Designing a minibinder for the Bifidobacterium UPF0102 protein G1C96_0045

The target was UPF0102 protein G1C96_0045 from Bifidobacterium.

Target sequence: MDTITSAAFTPVSPPALDLAAIALARRELTPRQLGRAGEDYAAEWLIRRGWRIIDRNWRSRYGELDLVALDANREIVFVEVKTRRSTDQGSPQAAVDGRKQSNLRRAAMEWLLADEHHVPHRGTRFDVVAILMTPSGPQVTHIPGAF

Starting minibinder: MSEEEVKKVAKYAVGILIEEDNDAPLGVLSPRLARAVLERLKREKKENKDDPEIQKRIDRFIAILKEKLAKAAEESKKKKKKKKR

Co-folded model of the target and the binder:
């Protein structure tokens, strides 16, 4: 137990999820700011579940990868984060349209081939993390292998 | 979470509450963080004695927090009774 929590495996600071939740709760966020706050919350949410965040907002000519993570089973997971407030109409869209999926697959391939990304892994997949921000806090829907 | 980390979160939350005059961040606080935010708001009230609008905002947030904390304490008592039965 104690050896598993050594400095080599210590996650982000304990208050980070609470700070991210407070930031996400702000009403005066632009759509871009809301998306960024949602990505920060998703990252901390995954870290609490034992995932390691490898990269954030990685840019490709095909688009941006919101989060690149290593899950508990040592798969590299490309996570698309979708955020909405409960006061917006409808629930967060979990679906990613086909063109976006194709672009994300191309961006992910570029990420994997970059020399600086030497991460041992058992495979890759694409997940969606959908966040509905409600008055009582964020409600997260995690969809493994979404596309 | 350490006491220092709790104070850091409370400072951040209170800054947003006063600046934006909205209570949305109060909804995401644990009872421990809510208590820390409450204590910080009392201090901010003293430091802003000359601003009636800020005083009104702070009083409203304090009232919301006291109600939230009372509800959390009631729920905790119900859970302990269920476990003992």
């Amino acid at each position: 137990m104690d050896t598993i929590t050594s400095a080599a495996f210590t996650p982000v600071s304990p208050p980070a999820l609470d700070l991210a939740a407070i930031a996400l709760a702000r009403r005066e966020l632009t759509p871009r700011q809301l998306g960024r706050a949602g990505e920060d919350y998703a990252a901390e949410w995954l870290i609490r579940r034992g995932w390691r965040i490898i990269d954030r907002n990685w840019r490709s000519r095909y688009g941006e990868l919101d989060l690149v993570a290593l899950d508990a089973n040592r798969e590299i997971v490309f996570v698309e984060v979708k955020t909405r407030r409960s006061t917006d109409q409808g629930s967060p869209q979990a679906a990613v349209d086909g063109r976006k999926q194709s672009n994300l697959r191309r961006a992910a391939m570029e990420w994997l081939l970059a020399d600086e990304h030497h991460v041992p892994h058992r495979g890759t997949r694409f997940d969606v993390v959908a966040i509905l921000m409600t008055p009582s806090g964020p409600q997260v829907t995690h969809i493994p292998g979404a596309f | 979470m350490s006491e220092e980390e709790v104070k850091k979160v409370a400072k951040y939350a209170v800054g947003i509450l006063i600046e934006e005059d909205n209570d949305a961040p109060l909804g995401v606080l644990s009872p421990r963080l809510a208590r820390a935010v409450l204590e910080r708001l009392k201090r901010e009230k003293k430091e802003n004695k000359d601003d009636p609008e800020i005083q009104k905002r702070i009083d409203r947030f304090i009232a919301i927090l006291k109600e939230k904390l009372a509800k959390a304490a009631e729920e905790s008592k119900k859970k302990k009774k269920k476990k003992k039965r």

All structures here were modelled, and every binding outcome is a prediction drawn from those models rather than a measurement.

The first variant, Ala13→Tyr/Glu20→Trp, was computed to be strongly unfavorable. In the starting binder, Ala13 of the first helix sat against target Ile22, and Glu20, in the following loop, formed a salt bridge with target Arg26. The variant could not be placed reliably on the target. Crowding at Ile22 and loss of the charge pair were both plausible causes, and the starting design remained the parent sequence.

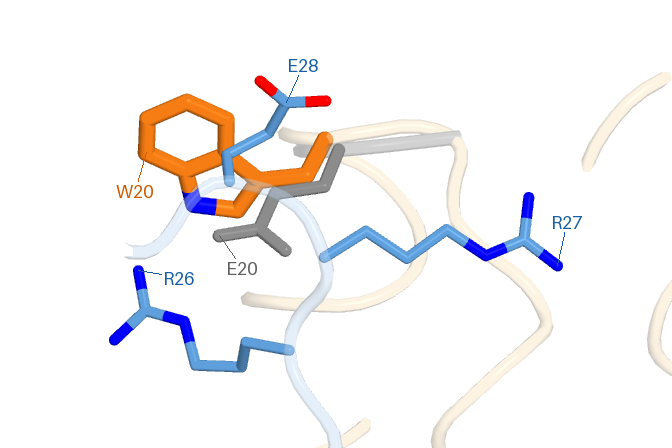
Glu20→Trp overlaid on the earlier pose near target Arg26, Arg27 and Glu28, with the old side chain gray, the new one orange and target residues blue. Here and below, any dashes link polar atoms that lie close in one sampled model; the discussion ignores those that don't recur across predictions.

With Glu20→Gln alone, computed binding went down sharply. Glutamine kept the length of glutamate but not its charge, and the salt bridge gave way to glancing contact with target Arg26 and Glu28. The starting loop apparently depended on that charge pair.

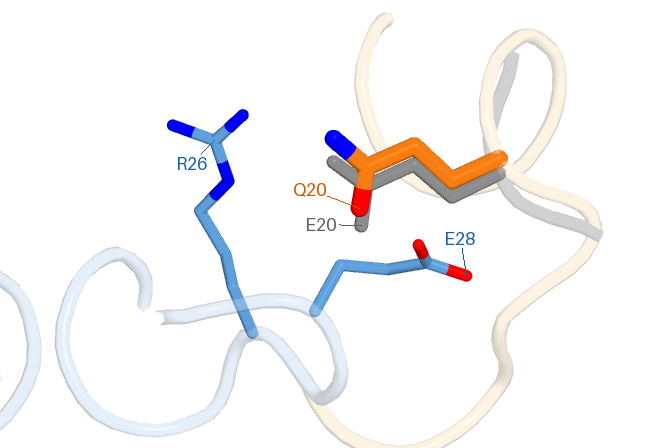
Glu20→Gln near target Arg26 and Glu28, with the old binder overlaid on the new pose.

Lys8→Glu/Ala24→Trp/Pro25→Val outperformed the parent in silico and replaced it. Ala24, in the binder's second helix, had only grazed target Ala25 and Arg27, whereas tryptophan spread its broad ring across a new patch formed by Arg85, Thr87, Met133, Thr134 and Pro135. Binder positions 8 and 25 stayed at the fringe, while Glu20 and Asn22 gained hydrogen bonds to the backbone of target Arg27 and Ala25, respectively. Tryptophan made the most visible difference, although this variant did not isolate it.

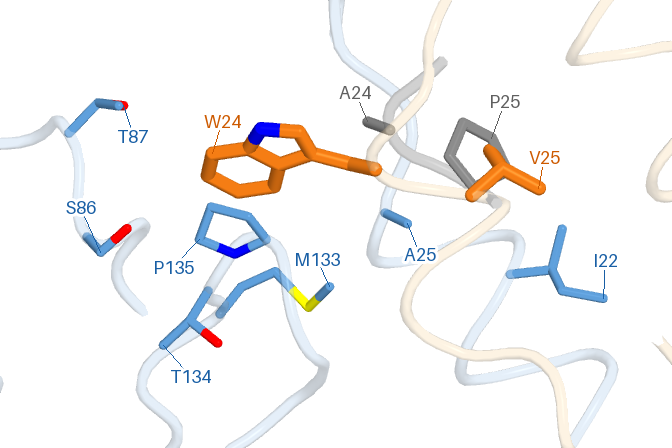
Ala24→Trp/Pro25→Val with target Ile22, Ala25, Thr87, Met133, Thr134 and Pro135.

The modelled interaction became much weaker with Val28→Tyr/Leu33→His. Binder Val28 had rested on Ala21 and Ile22 of the target helix, and Leu33, in the binder's third helix, against target Asp18. No dependable binding geometry emerged. Tyrosine may have been too large for the valine's place, but the histidine could equally have been responsible.

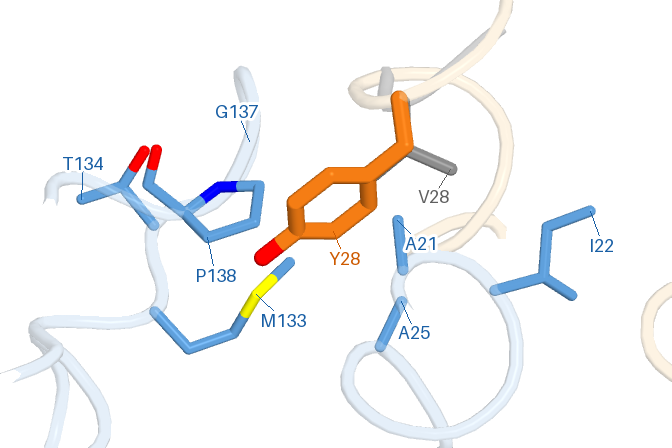
Val28→Tyr overlaid on the earlier pose near target Ala21, Ile22, Gly137 and Pro138.

Glu20→Gln/Gly27→Ala/Leu33→Phe underperformed the parent in silico. Binder Gln20 kept the hydrogen bond to the backbone of target Arg27 but lost the salt bridge to Arg26. The methyl added at binder position 27 reached target Ser136, and Phe33 met Asp18 as leucine had. The lost charge pair was one possible cost, which the larger side chains evidently did not offset.

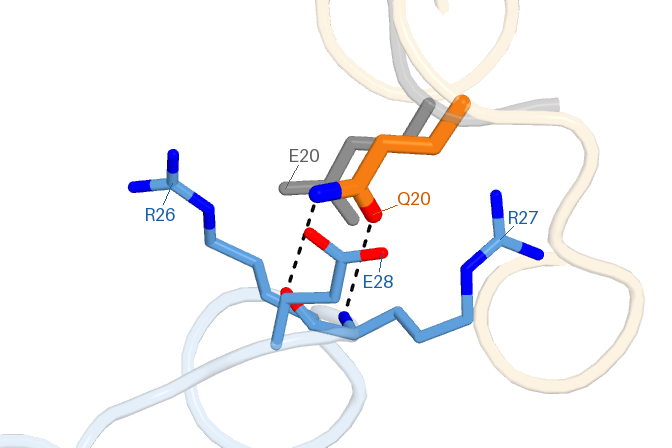
Glu20→Gln beside target Arg26, Arg27 and Glu28.

For Ser2→Thr/Asn22→Asp/Val28→Ala, computed binding fell steeply. Binder position 2 made no lasting contact either way. Asp22 exchanged the hydrogen bond to target Ala25 for one to the Arg27 backbone, and both it and binder Asp23 formed salt bridges with Arg27. However, binder Glu20 lost its hydrogen bond to Arg27 and Val9 slipped off target Pro15. Ala28 still met target Ala21 and Ile22, but with less hydrophobic surface. New salt bridges were thus no guarantee of a better prediction.

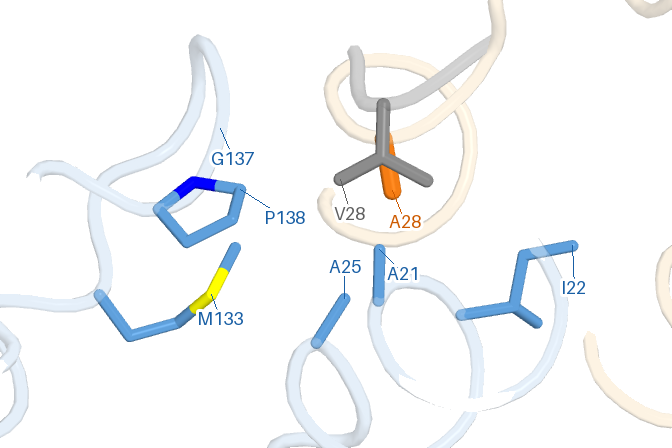
Val28→Ala with target Ala21, Ile22, Ala25 and Pro138.

Glu5→Ser/Glu20→Met/Val28→Ile was computed to be highly unfavorable, and its placement on the target was uncertain. The mutations shortened a first-helix side chain that had lain against target Pro15, removed the carboxylate that engaged Arg26 and Arg27, and added bulk beside Ala21 and Ile22. Their effects could not be separated.

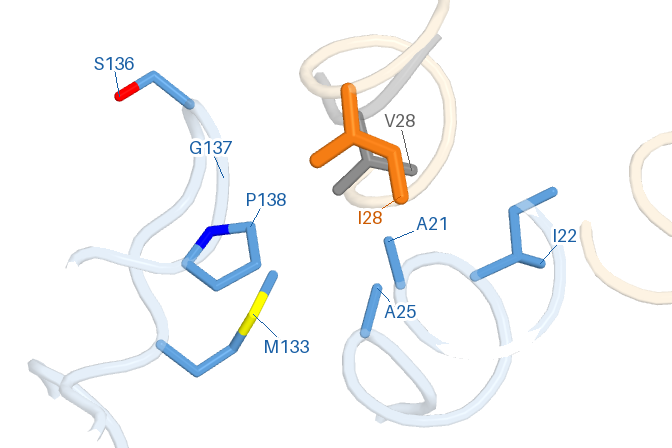
Val28→Ile overlaid on the earlier pose near target Ala21, Ile22 and Gly137.

Glu20→Gln/Val28→Pro strengthened the modelled interaction and became the parent sequence. Pro28 kept contact with target Ala21 and shifted from Ile22 toward Gly137. Gln20 again gave up the salt bridge while holding the Arg27 backbone. The backbone of binder Asp21 also gained a hydrogen bond to Arg27, and binder Tyr12 reached target Ala23. Since the earlier Gln20 variants had fared worse, proline was the likelier source of the gain, perhaps by stiffening the loop while fitting against small target residues.

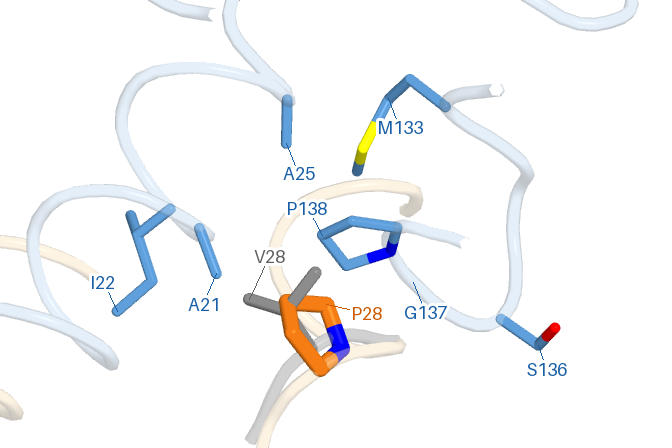
Val28→Pro with target Ala21, Ile22, Gly137 and Pro138.

Glu8→Lys/Pro28→Ala underperformed by a wide margin in silico. Binder position 8 went from brushing target Pro15 and Leu19 to no stable contact, and Ala28 met Ile22 in place of Gly137. The first helix also lost the contacts of Val9 with target Asp18 and Tyr12 with Ala23. This fitted a role for proline in seating the binder, though the charge reversal may have contributed.

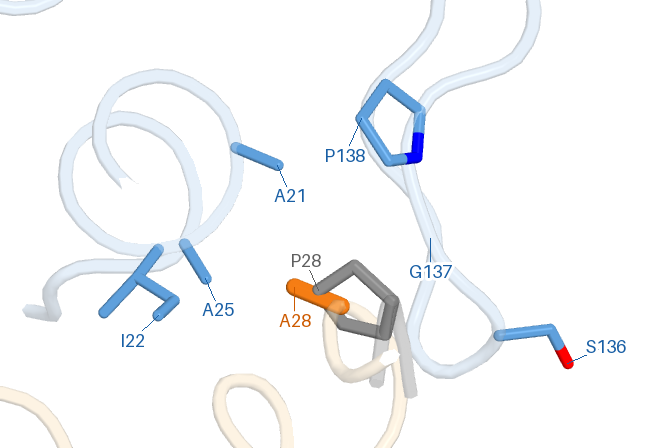
Pro28→Ala with target Ala21, Ile22, Gly137 and Pro138.

The single mutation Gln20→Phe made the modelled interaction far weaker and left no trustworthy model of the complex. A phenyl ring could not reproduce the glutamine's hydrogen bond to the backbone of target Arg27, and it probably suited this charged loop poorly.

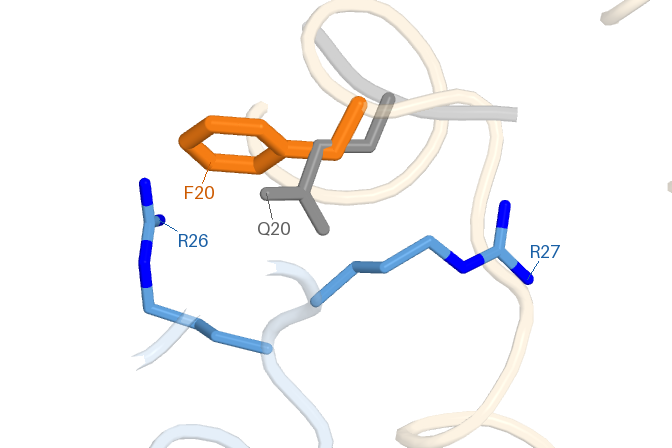
Gln20→Phe overlaid on the earlier pose near target Arg26 and Arg27.

Computed binding dropped greatly with Tyr12→Arg/Ile16→Leu, both in the binder's first helix. Tyr12 had covered target Leu19, Ile22 and Ala23, whereas arginine only skimmed Leu19 and Ile22. Leu16 still lay against target Arg26, but binder Ala13 and Leu29 both lost Ile22. A flexible, charged side chain seemed a poor substitute for a ring on this hydrophobic face.

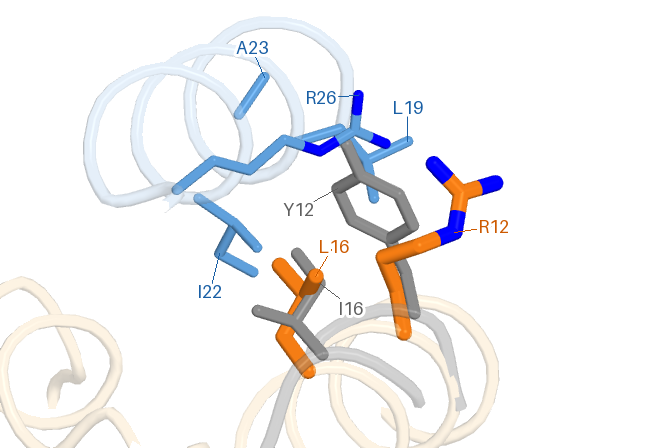
Tyr12→Arg/Ile16→Leu with target Leu19, Ile22, Ala23 and Arg26.

Trp24→Phe was computed to be unfavorable. The smaller ring kept target Thr134 and Pro135 but no longer reached Arg85, Thr87 or Met133. As the only mutation, it showed that tryptophan itself mattered, most likely because its larger ring spanned the patch.

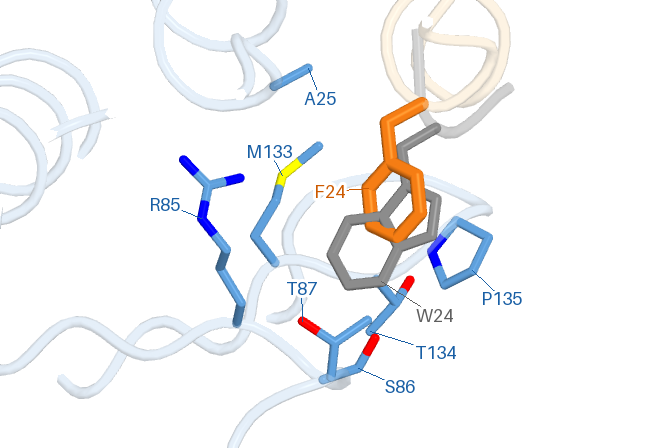
Trp24→Phe with target Arg85, Thr87, Met133, Thr134 and Pro135.

With Asn22→Asp alone, computed binding went up, and the mutation was carried forward. This binder loop residue moved its hydrogen bond from the backbone of target Ala25 to that of Arg27, and lay against both Arg26 and Arg27. Binder Gln20 and Asp21 released Arg27, Gln20 turned to target Glu28, and Trp24 gained contact with Arg27. A negative charge probably suited this arginine-bearing loop, although no salt bridge appeared. The earlier Asp22 variant may therefore have suffered from its accompanying mutations or its different parent.

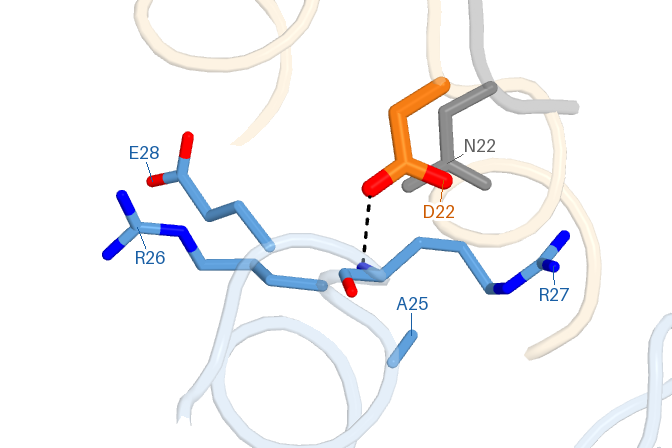
Asn22→Asp with target Ala25, Arg26, Arg27 and Glu28.

Val9→Pro/Asp22→Asn greatly weakened the modelled interaction, and the binder found no well-defined position. Binder Val9 had sat against target Pro15 and Leu19. Proline lacks the backbone NH that a helix needs and probably distorted the first helix, while the second mutation undid the preceding gain.

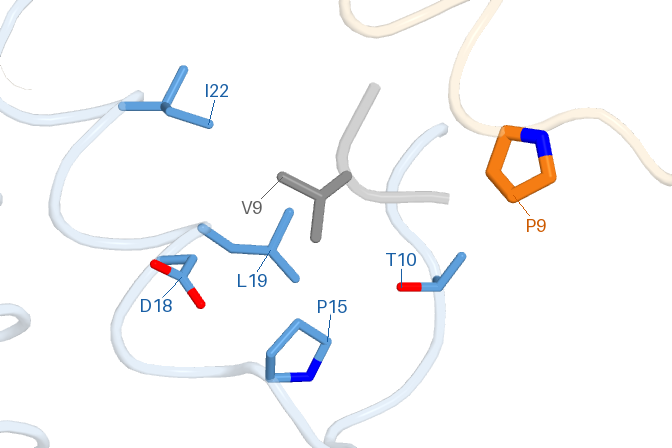
Val9→Pro overlaid on the earlier pose near target Pro15, Asp18, Leu19 and Ile22.

Leu33→His, now on its own, was computed to be very unfavorable. Histidine still touched target Asp18, so the local contact did not explain the result. Farther away, binder Trp24 lost target Arg85 and Met133, and Gln20 lost Glu28, while Val25 and Pro28 settled against Ile22. Leucine may have helped hold the binder's helices in the arrangement those distant contacts needed.

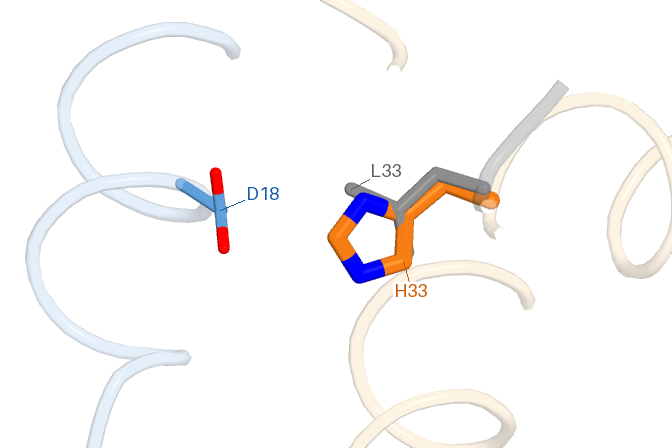
Leu33→His beside target Asp18.

Trp24→Leu/Pro28→Asp heavily underperformed in silico and gave no reliable complex. Leucine offered much less surface for the patch around target Met133. Aspartate put a charge where proline had nestled among target Ala21, Ala25, Gly137 and Pro138, none of which has a side chain to pair with it. Either change could have been damaging.

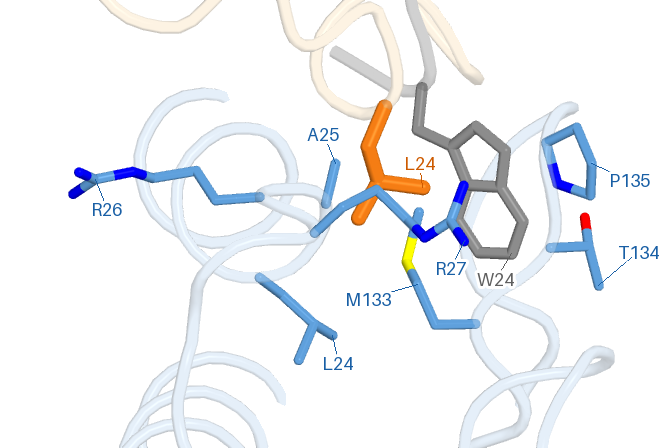
Trp24→Leu overlaid on the earlier pose near target Arg27, Met133, Thr134 and Pro135.

With Met1→Leu/Ala13→Leu/Val25→Asn, computed binding went far down, and the binding mode was again unresolved. Binder Met1 had touched target Pro15, Ala13 had faced Ile22, and Val25 had lightly contacted Ile22, Ala25 and Arg26. As with Tyr13, a larger residue may have crowded Ile22, but neither variant changed position 13 alone.

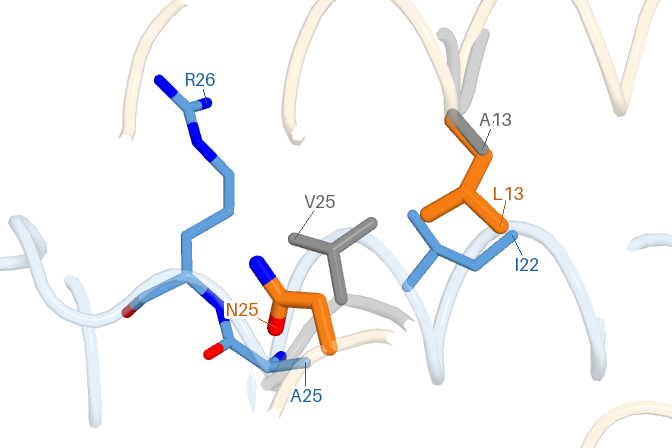
Val25→Asn and Ala13→Leu overlaid on the earlier pose near target Ile22, Ala25 and Arg26.

The modelled interaction was much weaker for Tyr12→Asn/Leu33→Ile. The short, polar Asn12 kept target Leu19 but lost Ile22 and Ala23, and binder Met1 came away from Pro15. Ile33 still met target Asp18. Uncovering the hydrophobic helix face was a plausible cause, though position 33 had also proved sensitive.

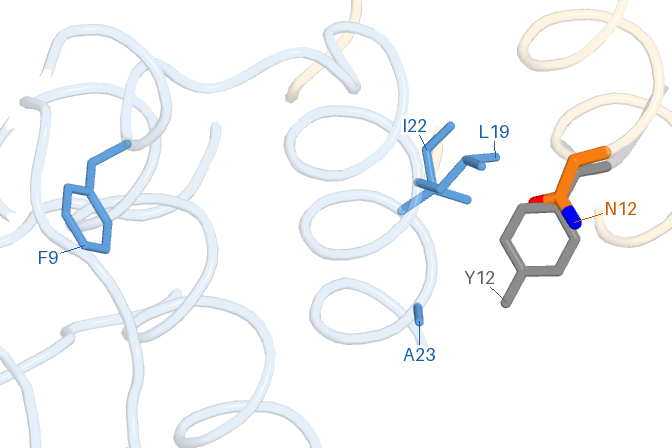
Tyr12→Asn with target Leu19, Ile22 and Ala23.

The best design was therefore the variant that introduced Asp22 alone, carrying Lys8→Glu/Glu20→Gln/Asn22→Asp/Ala24→Trp/Pro25→Val/Val28→Pro relative to the start. It far outperformed the starting design in silico, and its interface was predicted with confidence.

Final minibinder: MSEEEVKEVAKYAVGILIEQDDDWVLGPLSPRLARAVLERLKREKKENKDDPEIQKRIDRFIAILKEKLAKAAEESKKKKKKKKR

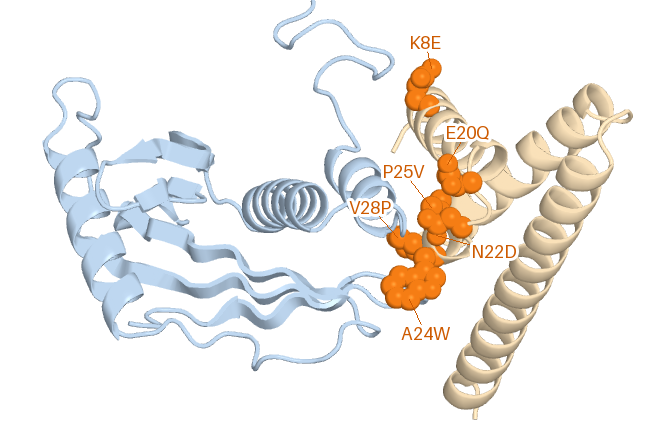
The final complex, with the target pale blue, the binder pale orange and side chains that differ from the start as orange spheres.

The predictions favored a binder that covered the target's hydrophobic stretch from Pro15 to Ala23 with a helix presenting Val9, an aromatic Tyr12 and a small Ala13, flanked by Met1, Glu5 and Ile16. Binder Leu29 added to the cover of target Ile22, and Leu33 lay against Asp18. The models also favored tryptophan at binder position 24, spanning target Arg85, Thr87 and Met133 to Pro135, and a compact proline at 28, among target Ala21, Ala25, Gly137 and Pro138. The target's Arg26 to Glu28 loop was best served by polar partners: aspartate at binder position 22, hydrogen bonded to the Arg27 backbone, and glutamine at 20, hydrogen bonded to Glu28, though glutamine came out ahead only alongside Pro28.

The clearest things to avoid, each predicted to weaken binding on its own, were phenylalanine at binder position 20 or 24, histidine at 33, and removal of the Glu20 charge from the starting design. On the weaker evidence of combined mutations, the predictions also disfavored proline at 9, arginine or asparagine at 12, bulk at 13, and alanine, a larger side chain or a charge at 28.